# Antibody Fv design against a Lactococcus formosensis GGDEF domain-containing protein

The starting design is an antibody Fv: VH: EVQLQQSGTVLARPGTSVKMSCKASGYTLALDIMHWVKQRPGQGLEWIGSIDLEDGDTNYKQKFKGKAKLTAVTSASTAYMEVNSLTNEDSAVYYCTRMAGRFRGFYWGQGTLVTVSA VL: DIQMTQTTSSLSASLGDRVTIGCRASQDIDNGFNWYQQKPDGAVRLLIYYISKLMSGVPSRFSGSGSGTHFSLTISNLEQEDIGTYFCHQSWRLPHTFGSGTKLEIK

Its target is a GGDEF domain-containing protein from Lactococcus formosensis: MSFFDIDNFKHINDHYGHSLGDYVLKEICVLIKKHLRETGENGQLFRYGGDEFFLLFRNRKGEEVRDIMELIAKQISGCVFQASSNTIKTSISVGVVEITDKVTRDQAIYRVDKHLYIAKENGKNQVYFK

Predicted structure:
Amino acid sequence: MSFFDIDNFKHINDHYGHSLGDYVLKEICVLIKKHLRETGENGQLFRYGGDEFFLLFRNRKGEEVRDIMELIAKQISGCVFQASSNTIKTSISVGVVEITDKVTRDQAIYRVDKHLYIAKENGKNQVYFK
Amino acid sequence: EVQLQQSGTVLARPGTSVKMSCKASGYTLALDIMHWVKQRPGQGLEWIGSIDLEDGDTNYKQKFKGKAKLTAVTSASTAYMEVNSLTNEDSAVYYCTRMAGRFRGFYWGQGTLVTVSA
Amino acid sequence: DIQMTQTTSSLSASLGDRVTIGCRASQDIDNGFNWYQQKPDGAVRLLIYYISKLMSGVPSRFSGSGSGTHFSLTISNLEQEDIGTYFCHQSWRLPHTFGSGTKLEIK
Repeated sequence: MSFFDIDNFKHINDHYGHSLGDYVLKEICVLIKKHLRETGENGQLFRYGGDEFFLLFRNRKGEEVRDIMELIAKQISGCVFQASSNTIKTSISVGVVEITDKVTRDQAIYRVDKHLYIAKENGKNQVYFK
Repeated sequence: EVQLQQSGTVLARPGTSVKMSCKASGYTLALDIMHWVKQRPGQGLEWIGSIDLEDGDTNYKQKFKGKAKLTAVTSASTAYMEVNSLTNEDSAVYYCTRMAGRFRGFYWGQGTLVTVSA
Repeated sequence: DIQMTQTTSSLSASLGDRVTIGCRASQDIDNGFNWYQQKPDGAVRLLIYYISKLMSGVPSRFSGSGSGTHFSLTISNLEQEDIGTYFCHQSWRLPHTFGSGTKLEIK
């Protein structure tokens, strides 16, 4: 399981307006879904809040999810989002946890939130799994 | 109930060390990041650093590197801070706190008063 | 390090007043901006996180606004229990930093 948000999203909305912010959100979702399709991964993308998302993988170790999310984050940070005369660059910060029989749902959600916090504290635009 | 319980007031002499504790009660705090904040009398708040209660990883503000040492006992849900080579500048209330997240609430300890005097 | 500046160190107001407390960051901190209240007994609570989001249990007379480097906390209809010192805080980059505080007193 991964939990992530878009870095600097309030700045994007404030500087470019909410219409371009919504465009960037949609394009990030398209990019993630394209990546999953092209790599044959079975991830399911869920929007939780404004710019917050879960991406769930079946039958994957935490290290495998980390590696998948690192590729996705790199693709997003390398992308230029163009709308009208504007060019927007952004990134995502990602927390990853492995769901096992030893971990309850609430524990997994708590821990993935902690891991996202660490990714942001370490400078954003990165994936944290431990 | 989820709470942060800090150790009691310390009266210390210059040049000595003090070690204070912060115990997290409640499941959700036991494996989280604990932050430490200093407040001198009549002054504002100053971030010292943080420790991950799960694995002991630390971050320090530069001025506190070598001055403060953060440790944790994961099985006891307890963070510790040791402040060495005490001077009058170290006389303060020291707080532990858990910063808020999307699924993690905010908590602030009651503080530990440290008074350094000859 | 990111400096957080509260130029007003103390403020006196009457019950029922609207009070605004300002804070400036030395650089853009996106949404990594928060407000804390410290009561006279030393107890601290988080009022506002992510610039404008109200913490659960905090009265709706508190509101936050701002963007980039300029932020404000507004207390509408001031009450006796609002006495204390208000600190701004940035959590955008390490090290975390706080403003010097604004002490709110009732006339």

All structures and binding effects here are computed, not measured, and may be mistaken. Binder residues are marked heavy or light, and numbering is sequential along each chain.

The heavy chain sits along the target helix bearing Y110, D113, K114 and Y117. CDR-H3 reaches target F3, Y48 and F54, while the acidic CDR-H2 pairs with target R111, K114 and K130. The light chain meets target N8, K10, H11, E121 and K124. Each round makes one substitution in the best design so far, the incumbent.

Round 1. Heavy R104T, in CDR-H3, is strongly disfavored by the calculation. The arginine lies against target Y110, K114 and Y117 and holds D113 through a salt bridge and a backbone hydrogen bond. With threonine, the model cannot place the antibody reliably, plausibly because a short, neutral side chain supplies neither the reach nor the charge.

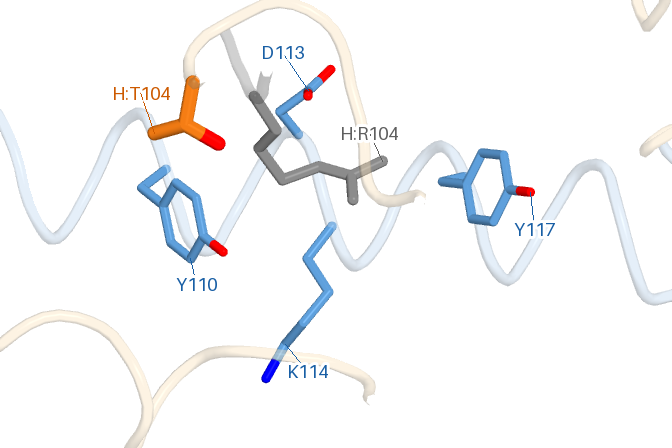
Heavy R104T, with the old side chain in gray, the new one in orange, and target Y110, D113, K114 and Y117 in blue. Throughout, dashed lines are the polar contacts of just the one model drawn; only those that persist from model to model count as bonds in the text.

Round 2. With heavy R102F, also in CDR-H3, computed binding goes up. The arginine touches target F3 and Y48 and forms a salt bridge with E52. Phenylalanine gives up that bridge and Y48, but rests against F3, E52 and now L116, keeping the backbone hydrogen bond to D113. The hydrophobic fit appears to outweigh these losses and the hydrogen bonds that heavy D32 and R98 no longer make to target Y110. This variant becomes the incumbent.

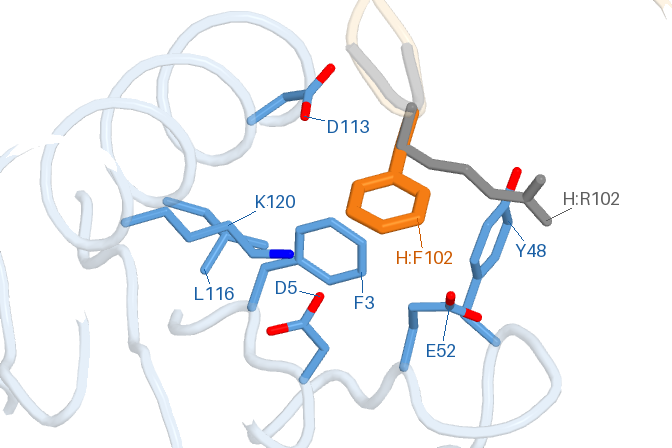
Heavy R102F among target F3, Y48, E52, D113 and L116.

Round 3. Heavy G101P makes the design far less likely to bind, by the model. This CDR-H3 glycine only grazes target D113, yet the proline variant has no dependable pose. Direct contacts do not explain the drop; proline may forbid a backbone shape the loop needs.

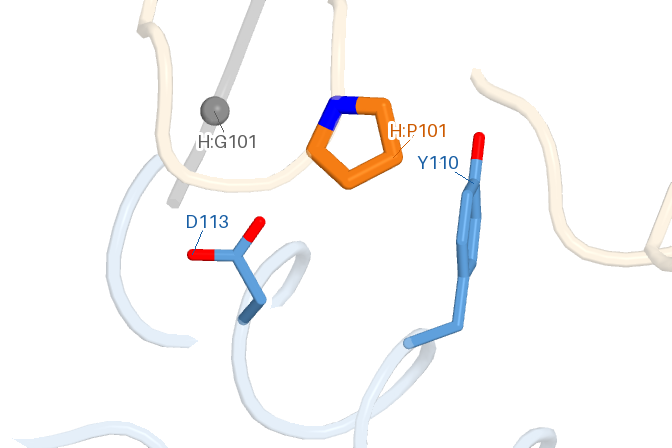
Heavy G101P near target Y110 and D113.

Round 4. Light D30Y, in CDR-L1, is far inferior by the score. Aspartate sits against target N8 and hydrogen-bonds to its backbone. Tyrosine touches N8 and H11 without that bond, and the antibody shifts on the target. The bulky ring seems a poor exchange for a compact polar contact.

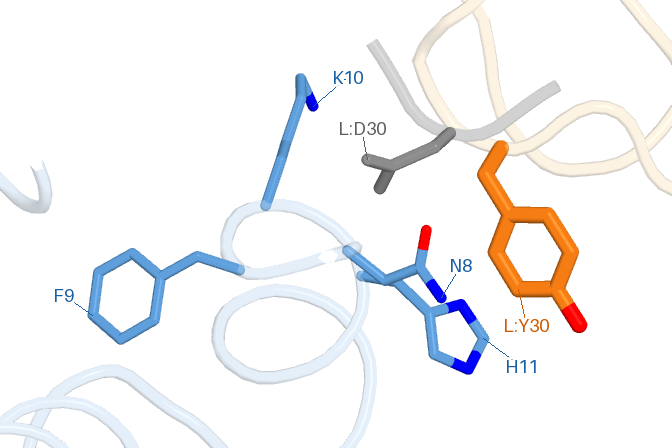
Light D30Y beside target N8, F9, K10 and H11.

Round 5. For heavy L31F, in CDR-H1, computed binding goes down. The backbone hydrogen bond to target K114 survives, and the ring adds packing against target R111, so the contacts leave the decline unexplained.

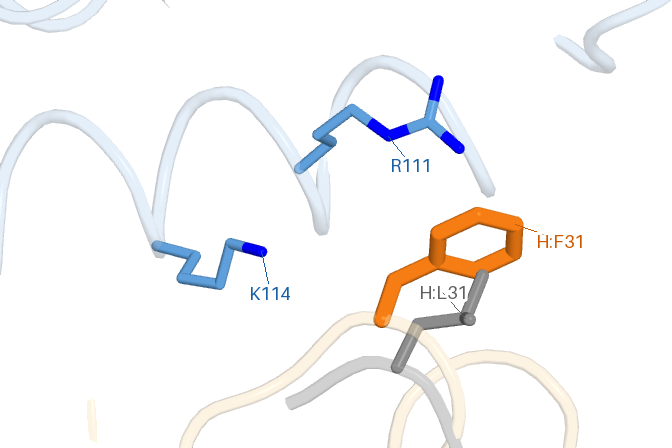
Heavy L31F with target R111 and K114.

Round 6. Light D30R is heavily disfavored by the calculation. Where aspartate engages target N8 and its backbone, arginine yields no trustworthy placement of the complex. A long, positive side chain may be unwelcome near target K10 and K124.

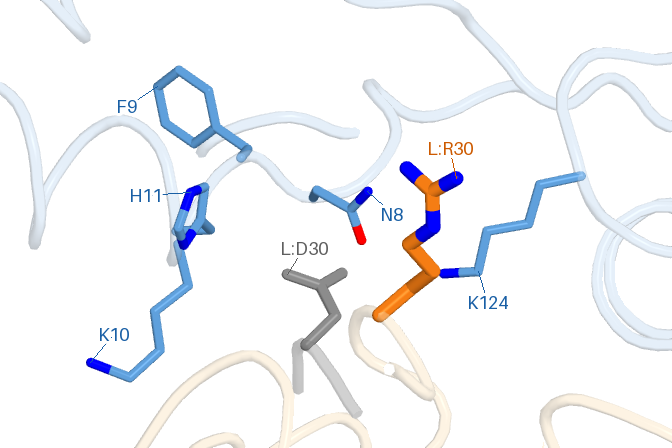
Light D30R near target N8, K10, H11 and K124.

Round 7. Heavy L31R leaves computed binding about the same. Like leucine, arginine contributes only the backbone hydrogen bond to target K114, which suggests that neither side chain does much at the interface. Elsewhere, light D30 gains a hydrogen bond to the target K10 backbone, and light W92 adds contacts with target N8 and K124, to no clear benefit. The incumbent stays.

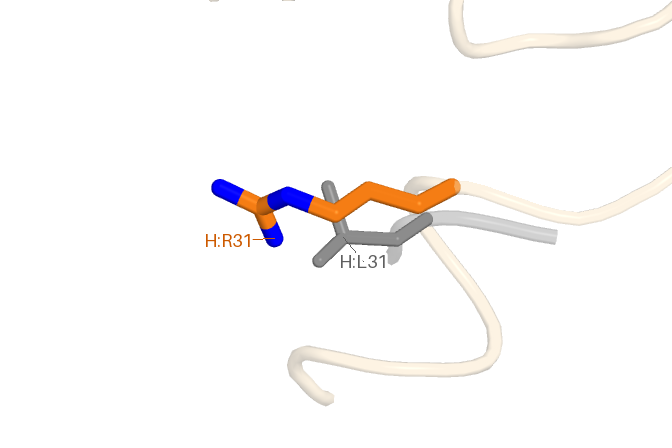
Heavy L31R, with no target residue close enough to be drawn.

Round 8. Heavy D52Q, in CDR-H2, gives a design much less likely to bind, by the model. Aspartate forms a salt bridge with target K114, and the glutamine variant cannot be positioned with confidence. Loss of the charge is the likely cause, though the extra length may also matter.

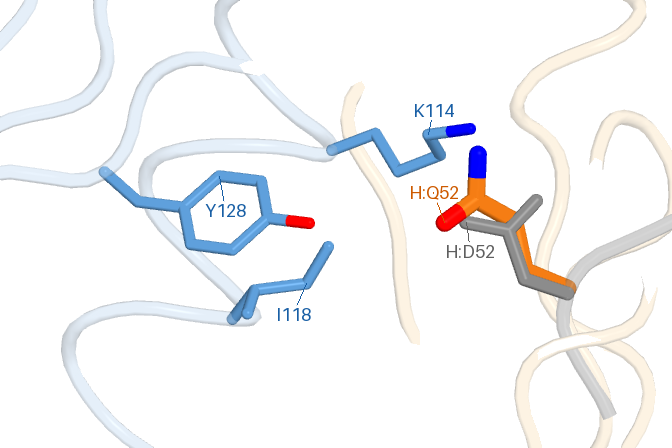
Heavy D52Q, laid onto the earlier design's pose, with target K114, I118 and Y128.

Round 9. Light D28R, in CDR-L1, is roughly level with the incumbent by the score and is not kept. Aspartate only brushes target H11, and arginine finds no lasting partner, so the position looks peripheral. Light D30 moves its hydrogen bond from the backbone of target N8 to that of H11, and light W92 again adds contacts with target N8 and K124.

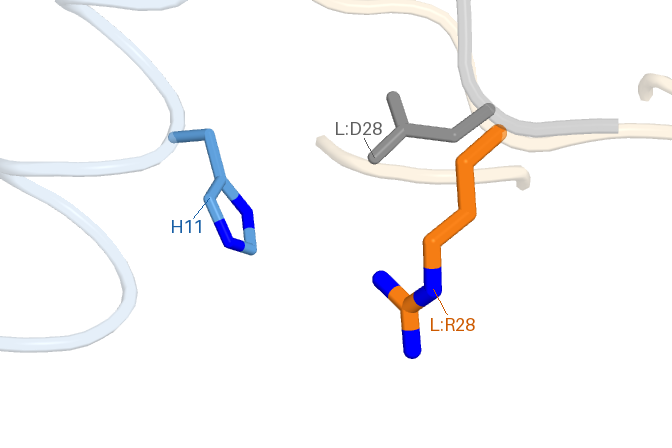
Light D28R beside target H11.

Round 10. With heavy D32A, in CDR-H1, computed binding goes down sharply. In the incumbent this aspartate makes only glancing contact with target K114, yet the alanine variant has no reliable pose. The contacts do not account for this; the aspartate may support the loop or help offset the target's nearby positive charge.

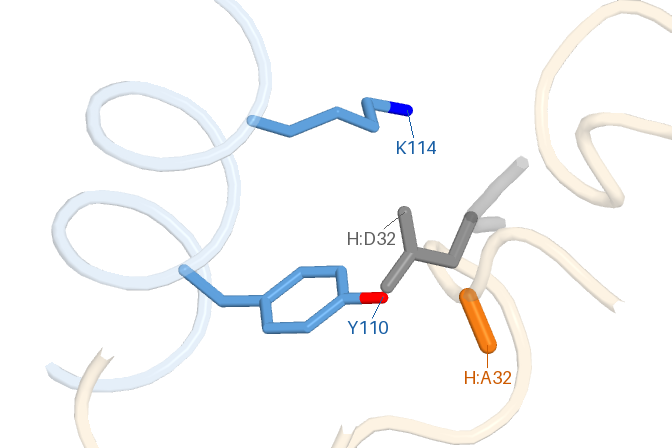
Heavy D32A near target Y110 and K114.

Round 11. Light W92D, in CDR-L3, is superior by the score. Tryptophan leans on target K124, whereas aspartate forms a salt bridge with it. A complementary charge apparently suits this loop lysine better than a large ring does. The new incumbent carries both heavy R102F and light W92D.

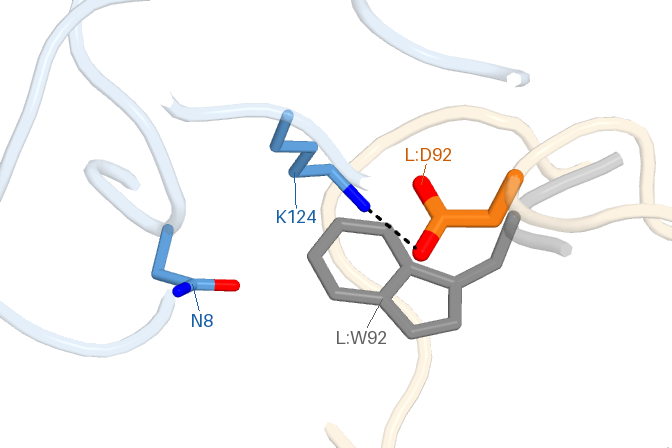
Light W92D with target N8 and K124.

Round 12. Heavy F103H, in CDR-H3, is strongly disfavored by the calculation. Phenylalanine nestles among target F3, Y48, F54 and I109, also touching D113 and making a backbone hydrogen bond to it. Histidine trades all this for a hydrogen bond to target E52. Heavy R104 also loses its packing on target Y110 and its backbone bond to D113. The smaller, polar ring probably cannot hold the loop in this hydrophobic pocket.

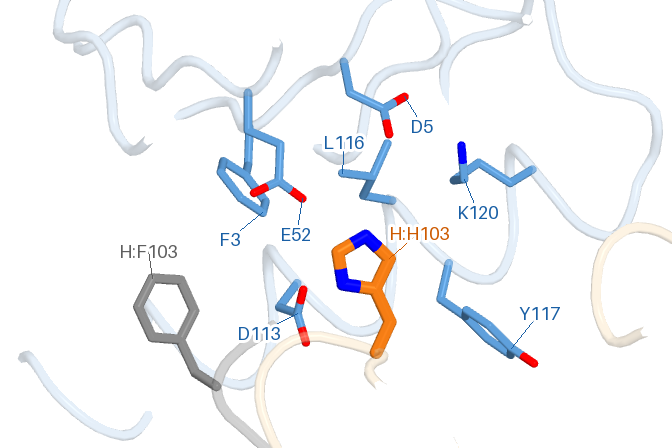
Heavy F103H, with the old binder laid onto the new pose, among target F3, E52, D113, L116 and Y117.

Round 13. Heavy F103K is far inferior by the score. Lysine keeps none of the phenylalanine's pocket contacts and makes no stable ones of its own. Heavy F102 leaves target E52 and L116 for Y48, and heavy R104 again loses its backbone bond to target D113. Both replacements point to a pocket that prefers a nonpolar occupant and helps seat the neighboring residues.

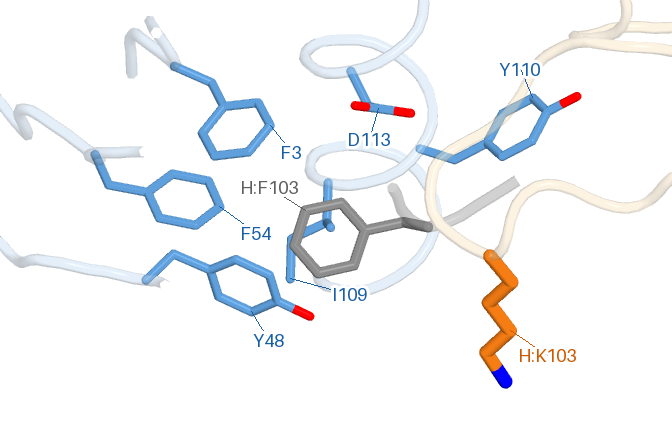
Heavy F103K with target F3, Y48, F54, I109 and D113.

Round 14. Light D30R, now made alongside light W92D, sends computed binding steeply down. In this incumbent the aspartate lies close to the like-charged target D7, but bonds to the N8 backbone and forms a salt bridge with K120. Arginine retains the packing on target N8 and K124, loses both polar links and brings its positive charge near K124, which probably explains the drop. New links from light N31 to target K124 and light K53 to target E52 do not compensate.

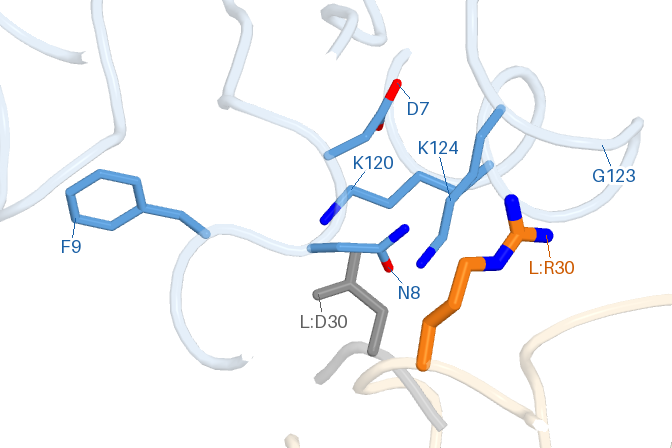
Light D30R among target D7, N8, K120 and K124.

Round 15. Heavy R104L leaves the antibody much less likely to bind, by the model. Leucine preserves the packing on target Y110 but loses K114 and every link to D113, including the salt bridge. Added packing by heavy L31 and E54 on target Q107 and R111 does not offset this. Taken with the threonine result, this suggests the position needs arginine's length and charge.

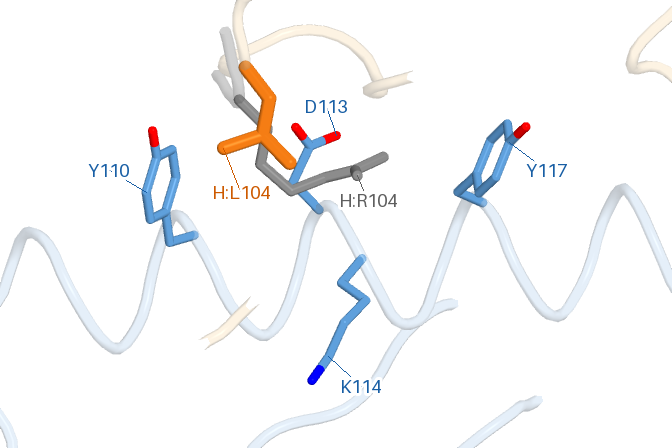
Heavy R104L against target Y110, D113, K114 and Y117.

The best design carries heavy R102F and light W92D. It is far superior to the start by the score, and its predicted interface is moderately confident.

Its sequence is: VH: EVQLQQSGTVLARPGTSVKMSCKASGYTLALDIMHWVKQRPGQGLEWIGSIDLEDGDTNYKQKFKGKAKLTAVTSASTAYMEVNSLTNEDSAVYYCTRMAGFFRGFYWGQGTLVTVSA VL: DIQMTQTTSSLSASLGDRVTIGCRASQDIDNGFNWYQQKPDGAVRLLIYYISKLMSGVPSRFSGSGSGTHFSLTISNLEQEDIGTYFCHQSDRLPHTFGSGTKLEIK

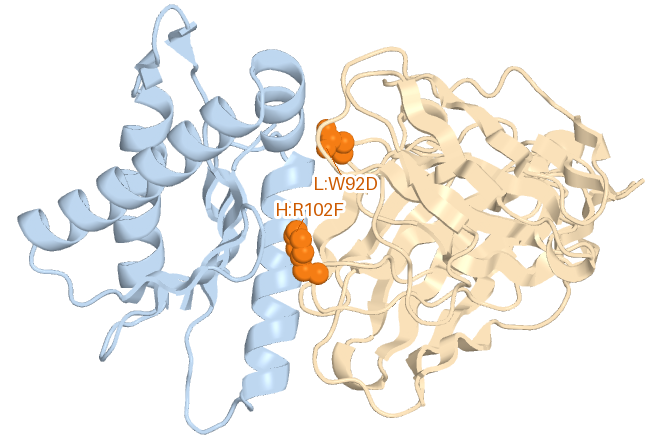
The final complex, with the target in pale blue, the binder in pale orange, and the heavy R102F and light W92D side chains as orange spheres.

The predictions favor a hydrophobic center in CDR-H3, flanked by matched charges. Phenylalanine suits heavy 102, against target F3 and L116, and heavy 103, in the pocket of target F3, Y48, F54 and I109. Arginine is preferred at heavy 104, opposite target D113. Around this center, the calculation favors short acidic side chains facing the target's lysines: heavy D52 at K114, light D30 at K120 and light D92 at K124. Heavy E54 and D55 follow a similar charge pattern but are untested.

The predictions argue against polar or charged residues at heavy 103, shorter neutral ones at heavy 104, a neutral amide at heavy 52, and bulky or positive residues at light 30. They also favor keeping heavy G101 and D32, although neither makes much contact. Light 28 and heavy 31 accept arginine without a computed gain, while phenylalanine at heavy 31 is disfavored.